The target is the U6 snRNA-associated Sm-like protein LSm5 from Asteraceae: MAHNPSQLLPSELIDRCIGSKIWVIMKGDKELVGTLKGFDVYVNMVLEDVTEYEITPEGRRITKLDQILLNGNNIAILVPGGSPDPE

The starting binder was a nanobody, numbered sequentially along its chain: QVQLVESGGGLVQAGGSLRLSCAASGFTDSIVVDYWYRQAPGKEREWVAAIFVARGTTRYADSVKGRFTISRDNAKNTVYLQMNSLKPEDTAVYYCNVDVQVSGRRLKSYWGQGTQVTVSA

Predicted complex (target, then binder):
Amino acid sequence: MAHNPSQLLPSELIDRCIGSKIWVIMKGDKELVGTLKGFDVYVNMVLEDVTEYEITPEGRRITKLDQILLNGNNIAILVPGGSPDPE
Amino acid sequence: QVQLVESGGGLVQAGGSLRLSCAASGFTDSIVVDYWYRQAPGKEREWVAAIFVARGTTRYADSVKGRFTISRDNAKNTVYLQMNSLKPEDTAVYYCNVDVQVSGRRLKSYWGQGTQVTVSA
Repeated sequence: MAHNPSQLLPSELIDRCIGSKIWVIMKGDKELVGTLKGFDVYVNMVLEDVTEYEITPEGRRITKLDQILLNGNNIAILVPGGSPDPE
Repeated sequence: QVQLVESGGGLVQAGGSLRLSCAASGFTDSIVVDYWYRQAPGKEREWVAAIFVARGTTRYADSVKGRFTISRDNAKNTVYLQMNSLKPEDTAVYYCNVDVQVSGRRLKSYWGQGTQVTVSA
């Protein structure tokens, strides 16, 4: 069955990012950049070499994490291959 | 003590098949994902396949889709890689890798020692 060539399924877009950096914007004031190792049908994701950014009243906090399992329920936006500001 | 034991590698002619196994034992924390990776001489290690334990979701690298199948026997805590239609380009050391959930969102990764697969023309 052929699908519309001008349209990617969401899982196809994420699947192409396996092995590559992905920018994840979380619910709340947190963002992450990490390398995607894999994901399940609920978009729970395994990330490695993670940098987490948190905006606090005292400024930006940066945390390094080796490997984490992200709950798909906490993801607001996924940016394949991206980094925060294009400027 | 945590142990990953790989088996099933060997020499096979192009077009042939092999089945790799990786038996996991001694884990007290939950395995979340099993992976297969491979490394050919002079190349960087590359991802081949993954299976998520909870729901059995599988993922494959484009180079092996349709030829390789990852599966898991939960009772034996063993993951398999069925490799069909083998090509000389599949020649590599194949590594079993598991990620276990150790605390909250944190994972720890464990690697096997690898098993050699050689595909002759």

The site ran across target strand residues K37–D40, V46, E52 and Q67–L69, flanked by D15, I18 and Y42. The nanobody's CDR1 met K37 and L69, its CDR2 covered G38–D40, its CDR3 paired backbones with Q67 and L69, and its framework reached D15 and I18. All structures and binding effects here are a model's predictions, presumably reasonable but never measured.

The first candidate combined D99→R and S109→F in CDR3. D99 had formed a salt bridge with target K37, while S109 grazed K37 and Q67. The pair was predicted to bind far worse than the start, with no reliable pose. Arginine probably repelled the lysine, though the bulky phenylalanine may have contributed.

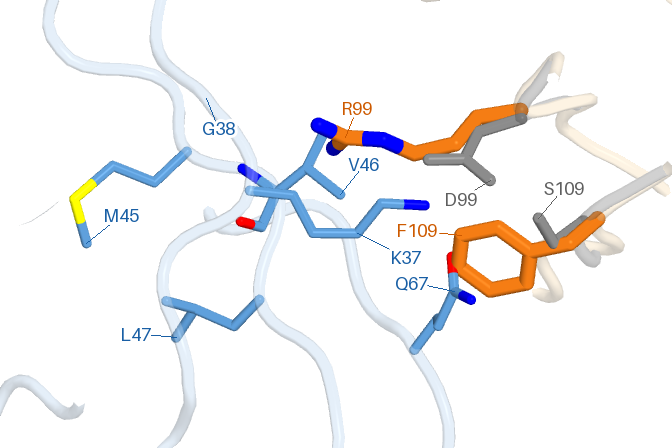
D99→R and S109→F are overlaid on the earlier pose near target K37, V46 and Q67, with old side chains gray, new ones orange and target residues blue. Dashes in these pictures mark polar contacts in a single prediction; the text counts only contacts that most of the models share.

Next came T57→A and N97→Y. In CDR2, T57 had rested against target D40, and in CDR3, N97 had hydrogen-bonded to K37. Predicted binding was much worse, and the model could not place the nanobody with confidence. Alanine offers less contact, and tyrosine may have been too large for the asparagine's role.

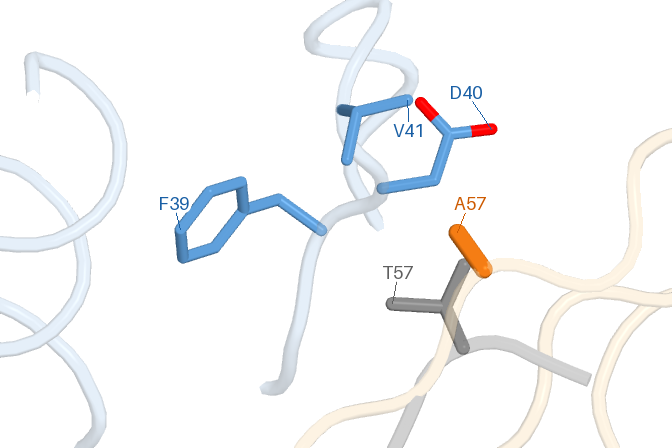
T57→A is shown with target F39, D40 and V41.

D29→S and V33→A altered CDR1, where D29 had no stable contact and V33 only brushed target V46. This candidate was predicted to bind better and became the running best. Neither new residue touched the target consistently, so the contacts do not explain the gain.

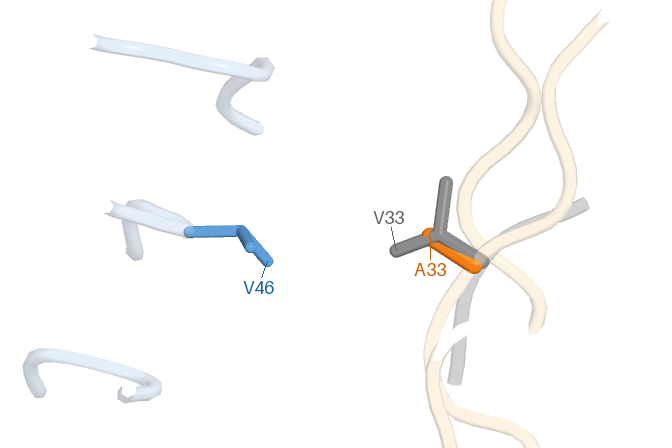
V33→A is shown beside target V46.

On that background, Y35→V replaced a CDR1 ring lying against target K37, and S109→Q lengthened a residue at the fringe of K37 and Q67. The model predicted far worse binding and settled on no pose. Valine probably could not support the lysine's long side chain as tyrosine had, although glutamine might also have interfered.

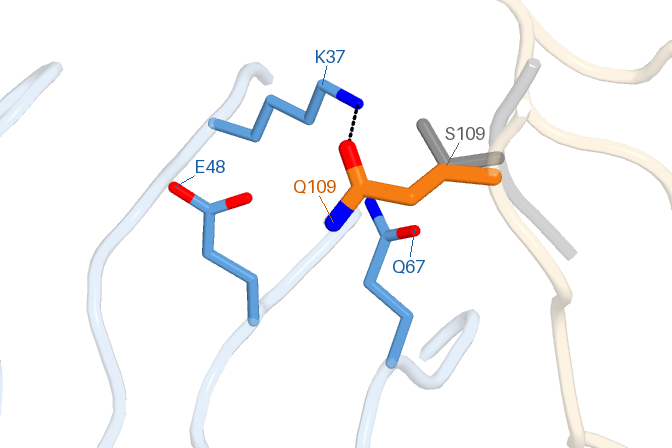
S109→Q is shown with target K37, E48 and Q67.

V32→E and R55→V changed the residues resting on target L69 and Y42, respectively. Binding was predicted to be worse, and the nanobody docked differently. E32 now formed a salt bridge with target K64, and V55 met W23 and Y53. A charge beside the hydrophobic L69 may have disfavored the original arrangement.

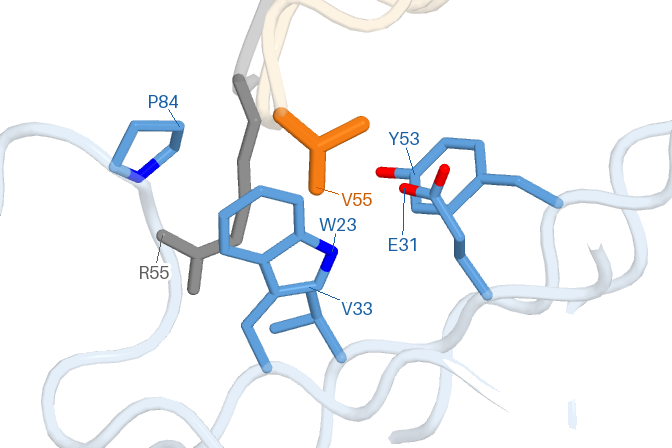
R55→V is shown near target W23, V33 and Y53, with the old binder overlaid on the new pose.

Another candidate paired N97→F with R105→D. N97 had bonded to target K37, while R105 had formed a salt bridge with E52, leaned on I68 and shared a backbone hydrogen bond with L69. It was predicted to bind much worse, with its placement uncertain. Phenylalanine cannot accept the lysine's hydrogen bond, and aspartate would likely repel E52.

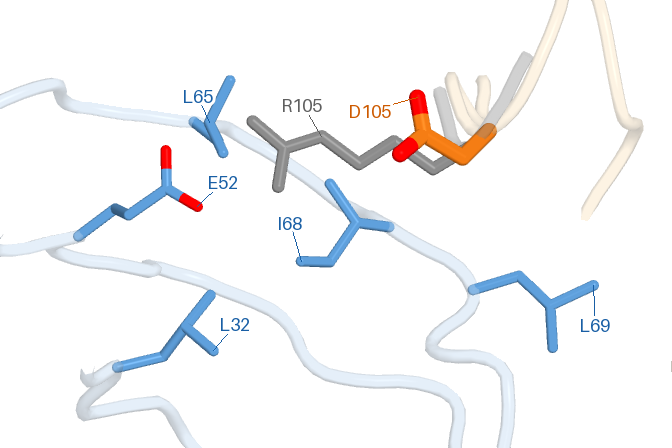
R105→D is overlaid on the earlier pose near target E52, I68 and L69.

V32→T put a hydroxyl into the contact with target L69, while R105→W replaced the partner of E52 and I68. Far worse binding was predicted, without a dependable pose. Tryptophan is large but uncharged, which suggests that bulk could not replace the salt bridge, though the threonine's effect was not isolated.

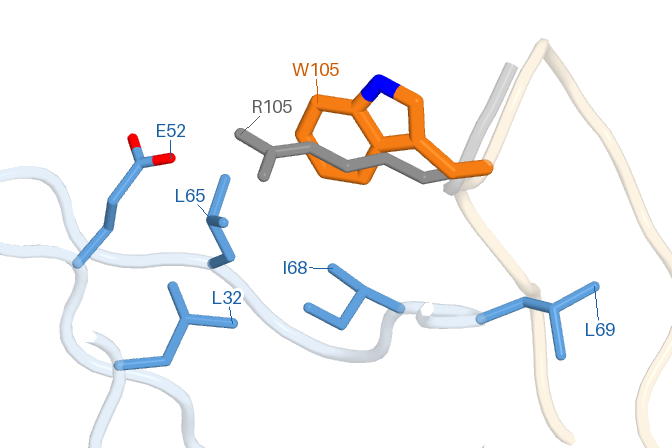
R105→W is shown with target E52, I68 and L69.

In CDR2, F52→W enlarged the ring covering target G38, F39, D40 and V46, and T57→I changed the residue against D40. The pair was predicted to bind far worse and found no convincing position. Tryptophan may have overfilled a close fit against the strand, or isoleucine may have suited the acidic surface poorly.

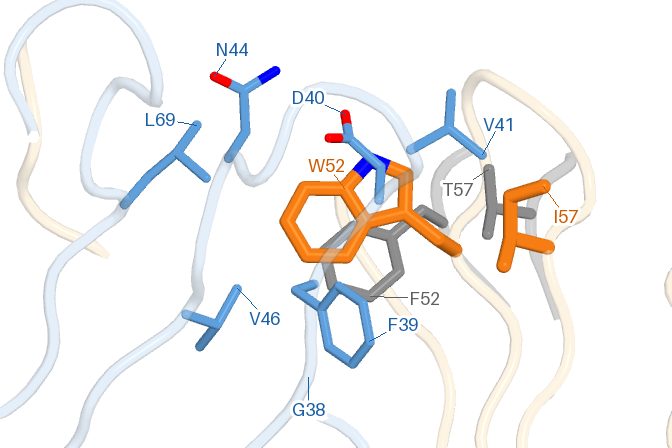
F52→W and T57→I are shown with target G38–V41 and V46.

The same two contacts were changed by F52→Y and T57→E. Predicted binding again became much worse, leaving the pose unresolved. Glutamate would face the like charge of target D40, and the tyrosine hydroxyl may have lacked room.

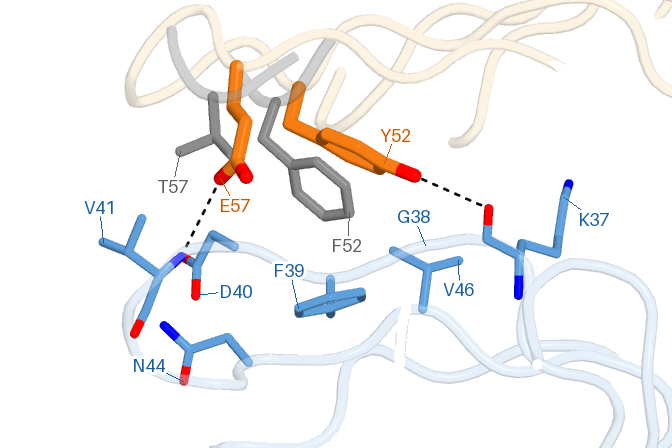
F52→Y and T57→E are shown with target K37–V41 and V46.

R55→L changed the residue on target Y42, and D99→E lengthened the acid paired with K37. This candidate was predicted to bind worse. L55 still met Y42, and E99 kept the salt bridge while pressing on K37 and V46. Binder R59 lost its hydrogen bond to the F39 backbone and took over target D15 from binder K65. The longer acid may have nudged the interface out of alignment.

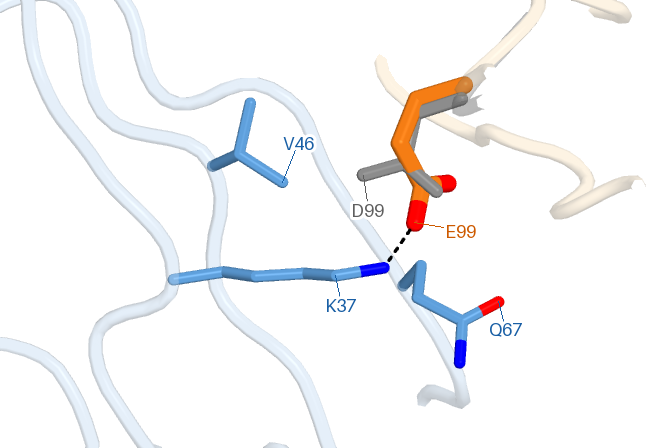
D99→E is shown with target K37, V46 and Q67.

S30→N and R106→L followed. S30 had made no lasting contact, and R106 had only skimmed target Q67. With binding predicted to be better, this became the running best. N30 remained without a steady partner, L106 lightly touched L65, Q67 and I68, and binder W47 gained a hydrogen bond to the K37 backbone. Leucine may have suited its partly hydrophobic neighbors, but neither substitution was tested alone.

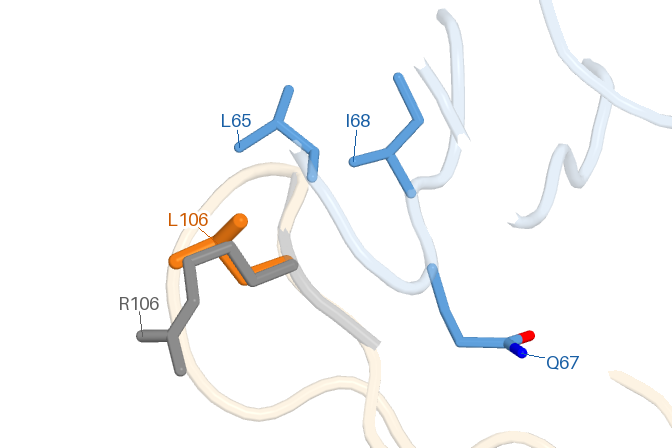
R106→L is shown with target L65, Q67 and I68.

N97→D and L107→E introduced two acids into CDR3. N97 had bonded to target K37, while L107 had nestled against V46, Q67, I68 and L69 and paired its backbone with Q67. The prediction was far worse binding, with no trustworthy pose. Aspartate could in principle pair with K37, so burying glutamate among hydrophobic residues seemed the likelier cause.

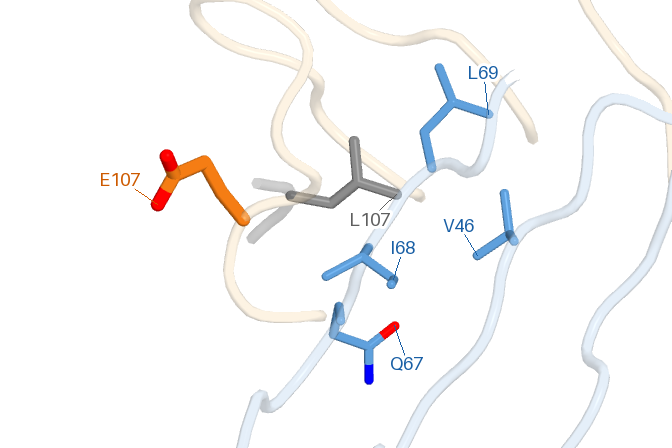
L107→E is overlaid on the earlier pose near target V46 and Q67–L69.

L107→E was also combined with S109→Q, at a serine that by then rested on target Q67. This too was predicted to bind much worse and could not be placed reliably. The shared glutamate strengthened the suspicion about position 107, although S109→Q had also appeared in an earlier loss.

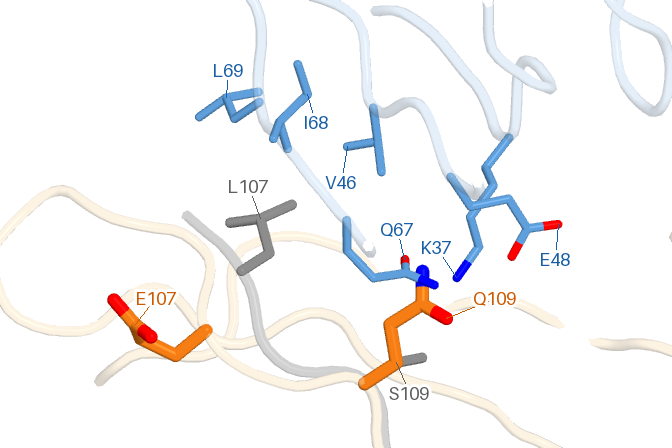
L107→E and S109→Q are overlaid on the earlier pose near target K37, V46 and Q67–L69.

D99→Q removed the charge facing target K37, and L107→Y put a ring into the patch around V46 and L69. Binding was predicted to be far worse, and no clear pose emerged. Both replacements were larger, so crowding was a plausible cause.

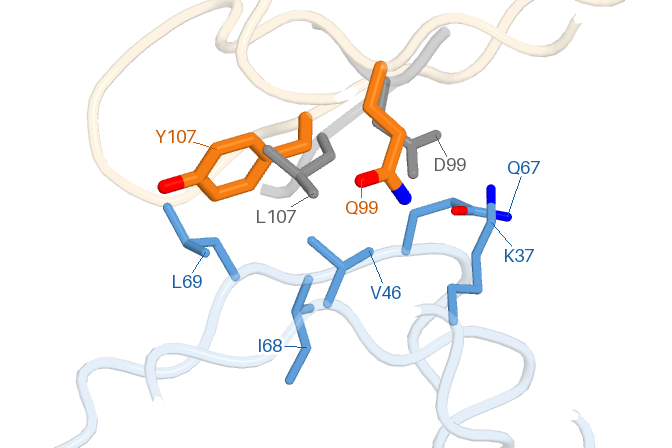
D99→Q and L107→Y are overlaid on the earlier pose near target K37, V46 and Q67–L69.

R55→S and D99→S removed two salt bridges, since R55 now paired with target D40 as well as lying on Y42, and D99 paired with K37. The candidate was predicted to bind better and became the running best. S55 lightly touched D40, V41 and Y42, and S99 hydrogen-bonded to Q67. Binder Y37 gained a hydrogen bond to target K37, and T57 gained one to the V41 backbone, while the W47 hydrogen bond and the S109 contact with Q67 were lost. Smaller side chains may have let the surfaces settle together, offsetting the lost charges.

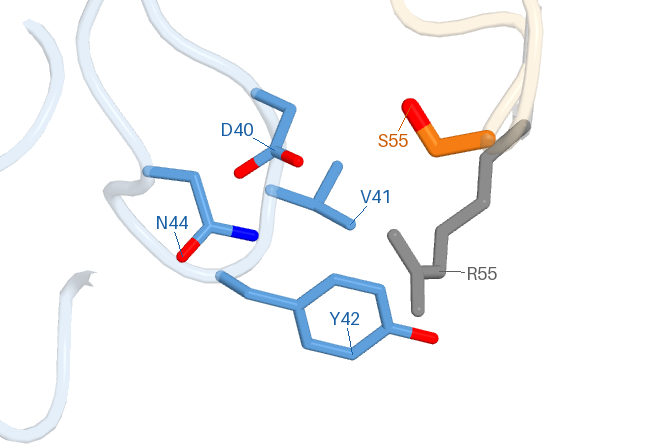
R55→S is shown with target D40, V41, Y42 and N44.

Y35→M and F52→Y then changed the rings on target K37 and on the G38–D40 stretch. Predicted binding was much worse, with the docking left in doubt. Flexible methionine may have supported the lysine less well, and the added hydroxyl at 52 may again have fitted poorly.

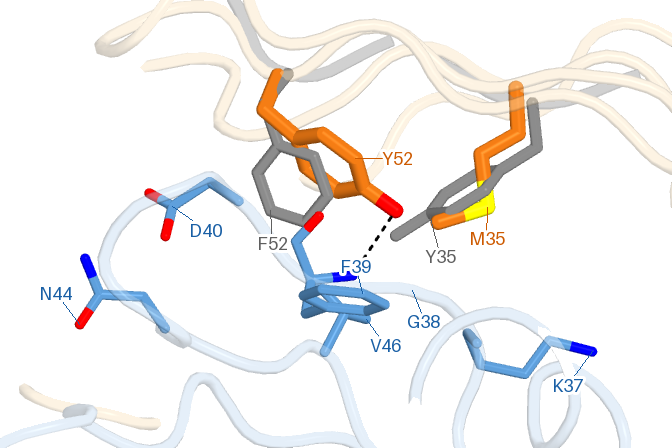
Y35→M and F52→Y are shown with target K37–D40 and V46.

S55→Y and S99→H enlarged the serine bordering target D40–Y42 and the one bonded to Q67. The pair was predicted to bind far worse and yielded no credible pose. As with the other large replacements at 99, limited space was a likely explanation, though the tyrosine could have shared the blame.

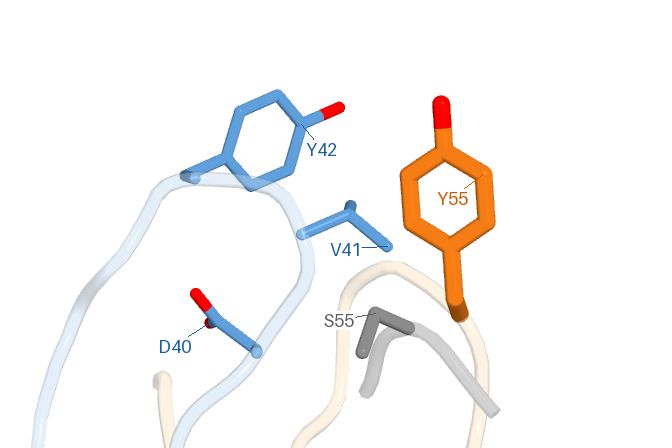
S55→Y is shown with target D40, V41 and Y42.

The best design overall carried D29→S, S30→N, V33→A, R55→S, D99→S and R106→L. It was predicted to bind far better than the start, with a confidently modelled interface: QVQLVESGGGLVQAGGSLRLSCAASGFTSNIVADYWYRQAPGKEREWVAAIFVASGTTRYADSVKGRFTISRDNAKNTVYLQMNSLKPEDTAVYYCNVSVQVSGRLLKSYWGQGTQVTVSA

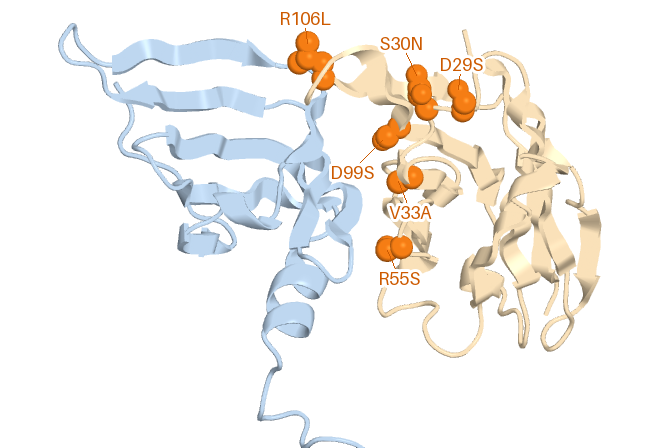
The final complex shows the target in pale blue and the binder in pale orange, with side chains that differ from the start as orange spheres.

For this target, the predictions favored keeping a hydrophobic core: binder F52 over G38–D40 and V46, L107 against V46 and Q67–L69, and V32 on L69. Target K37 was best served by the binder's Y35 ring and hydrogen bonds from N97 and Y37. Binder R105 supplied a positive charge for E52 and, with L107, paired backbones with the target strand. Binder T57 and R59 bonded to the V41 and F39 backbones, while W47 on I18 and K65 on D15 extended the interface. Binder D62 also sat near D15, a possible repulsion that went untested.

The predictions also favored small polar residues at binder positions 55 and 99, and leucine at 106. They argued against larger rings at 52 and 97, bulk at 99 and 109, and acids at 32, 57, 105 and 107. Because every substitution came with a partner, these preferences remain inferences from pairs.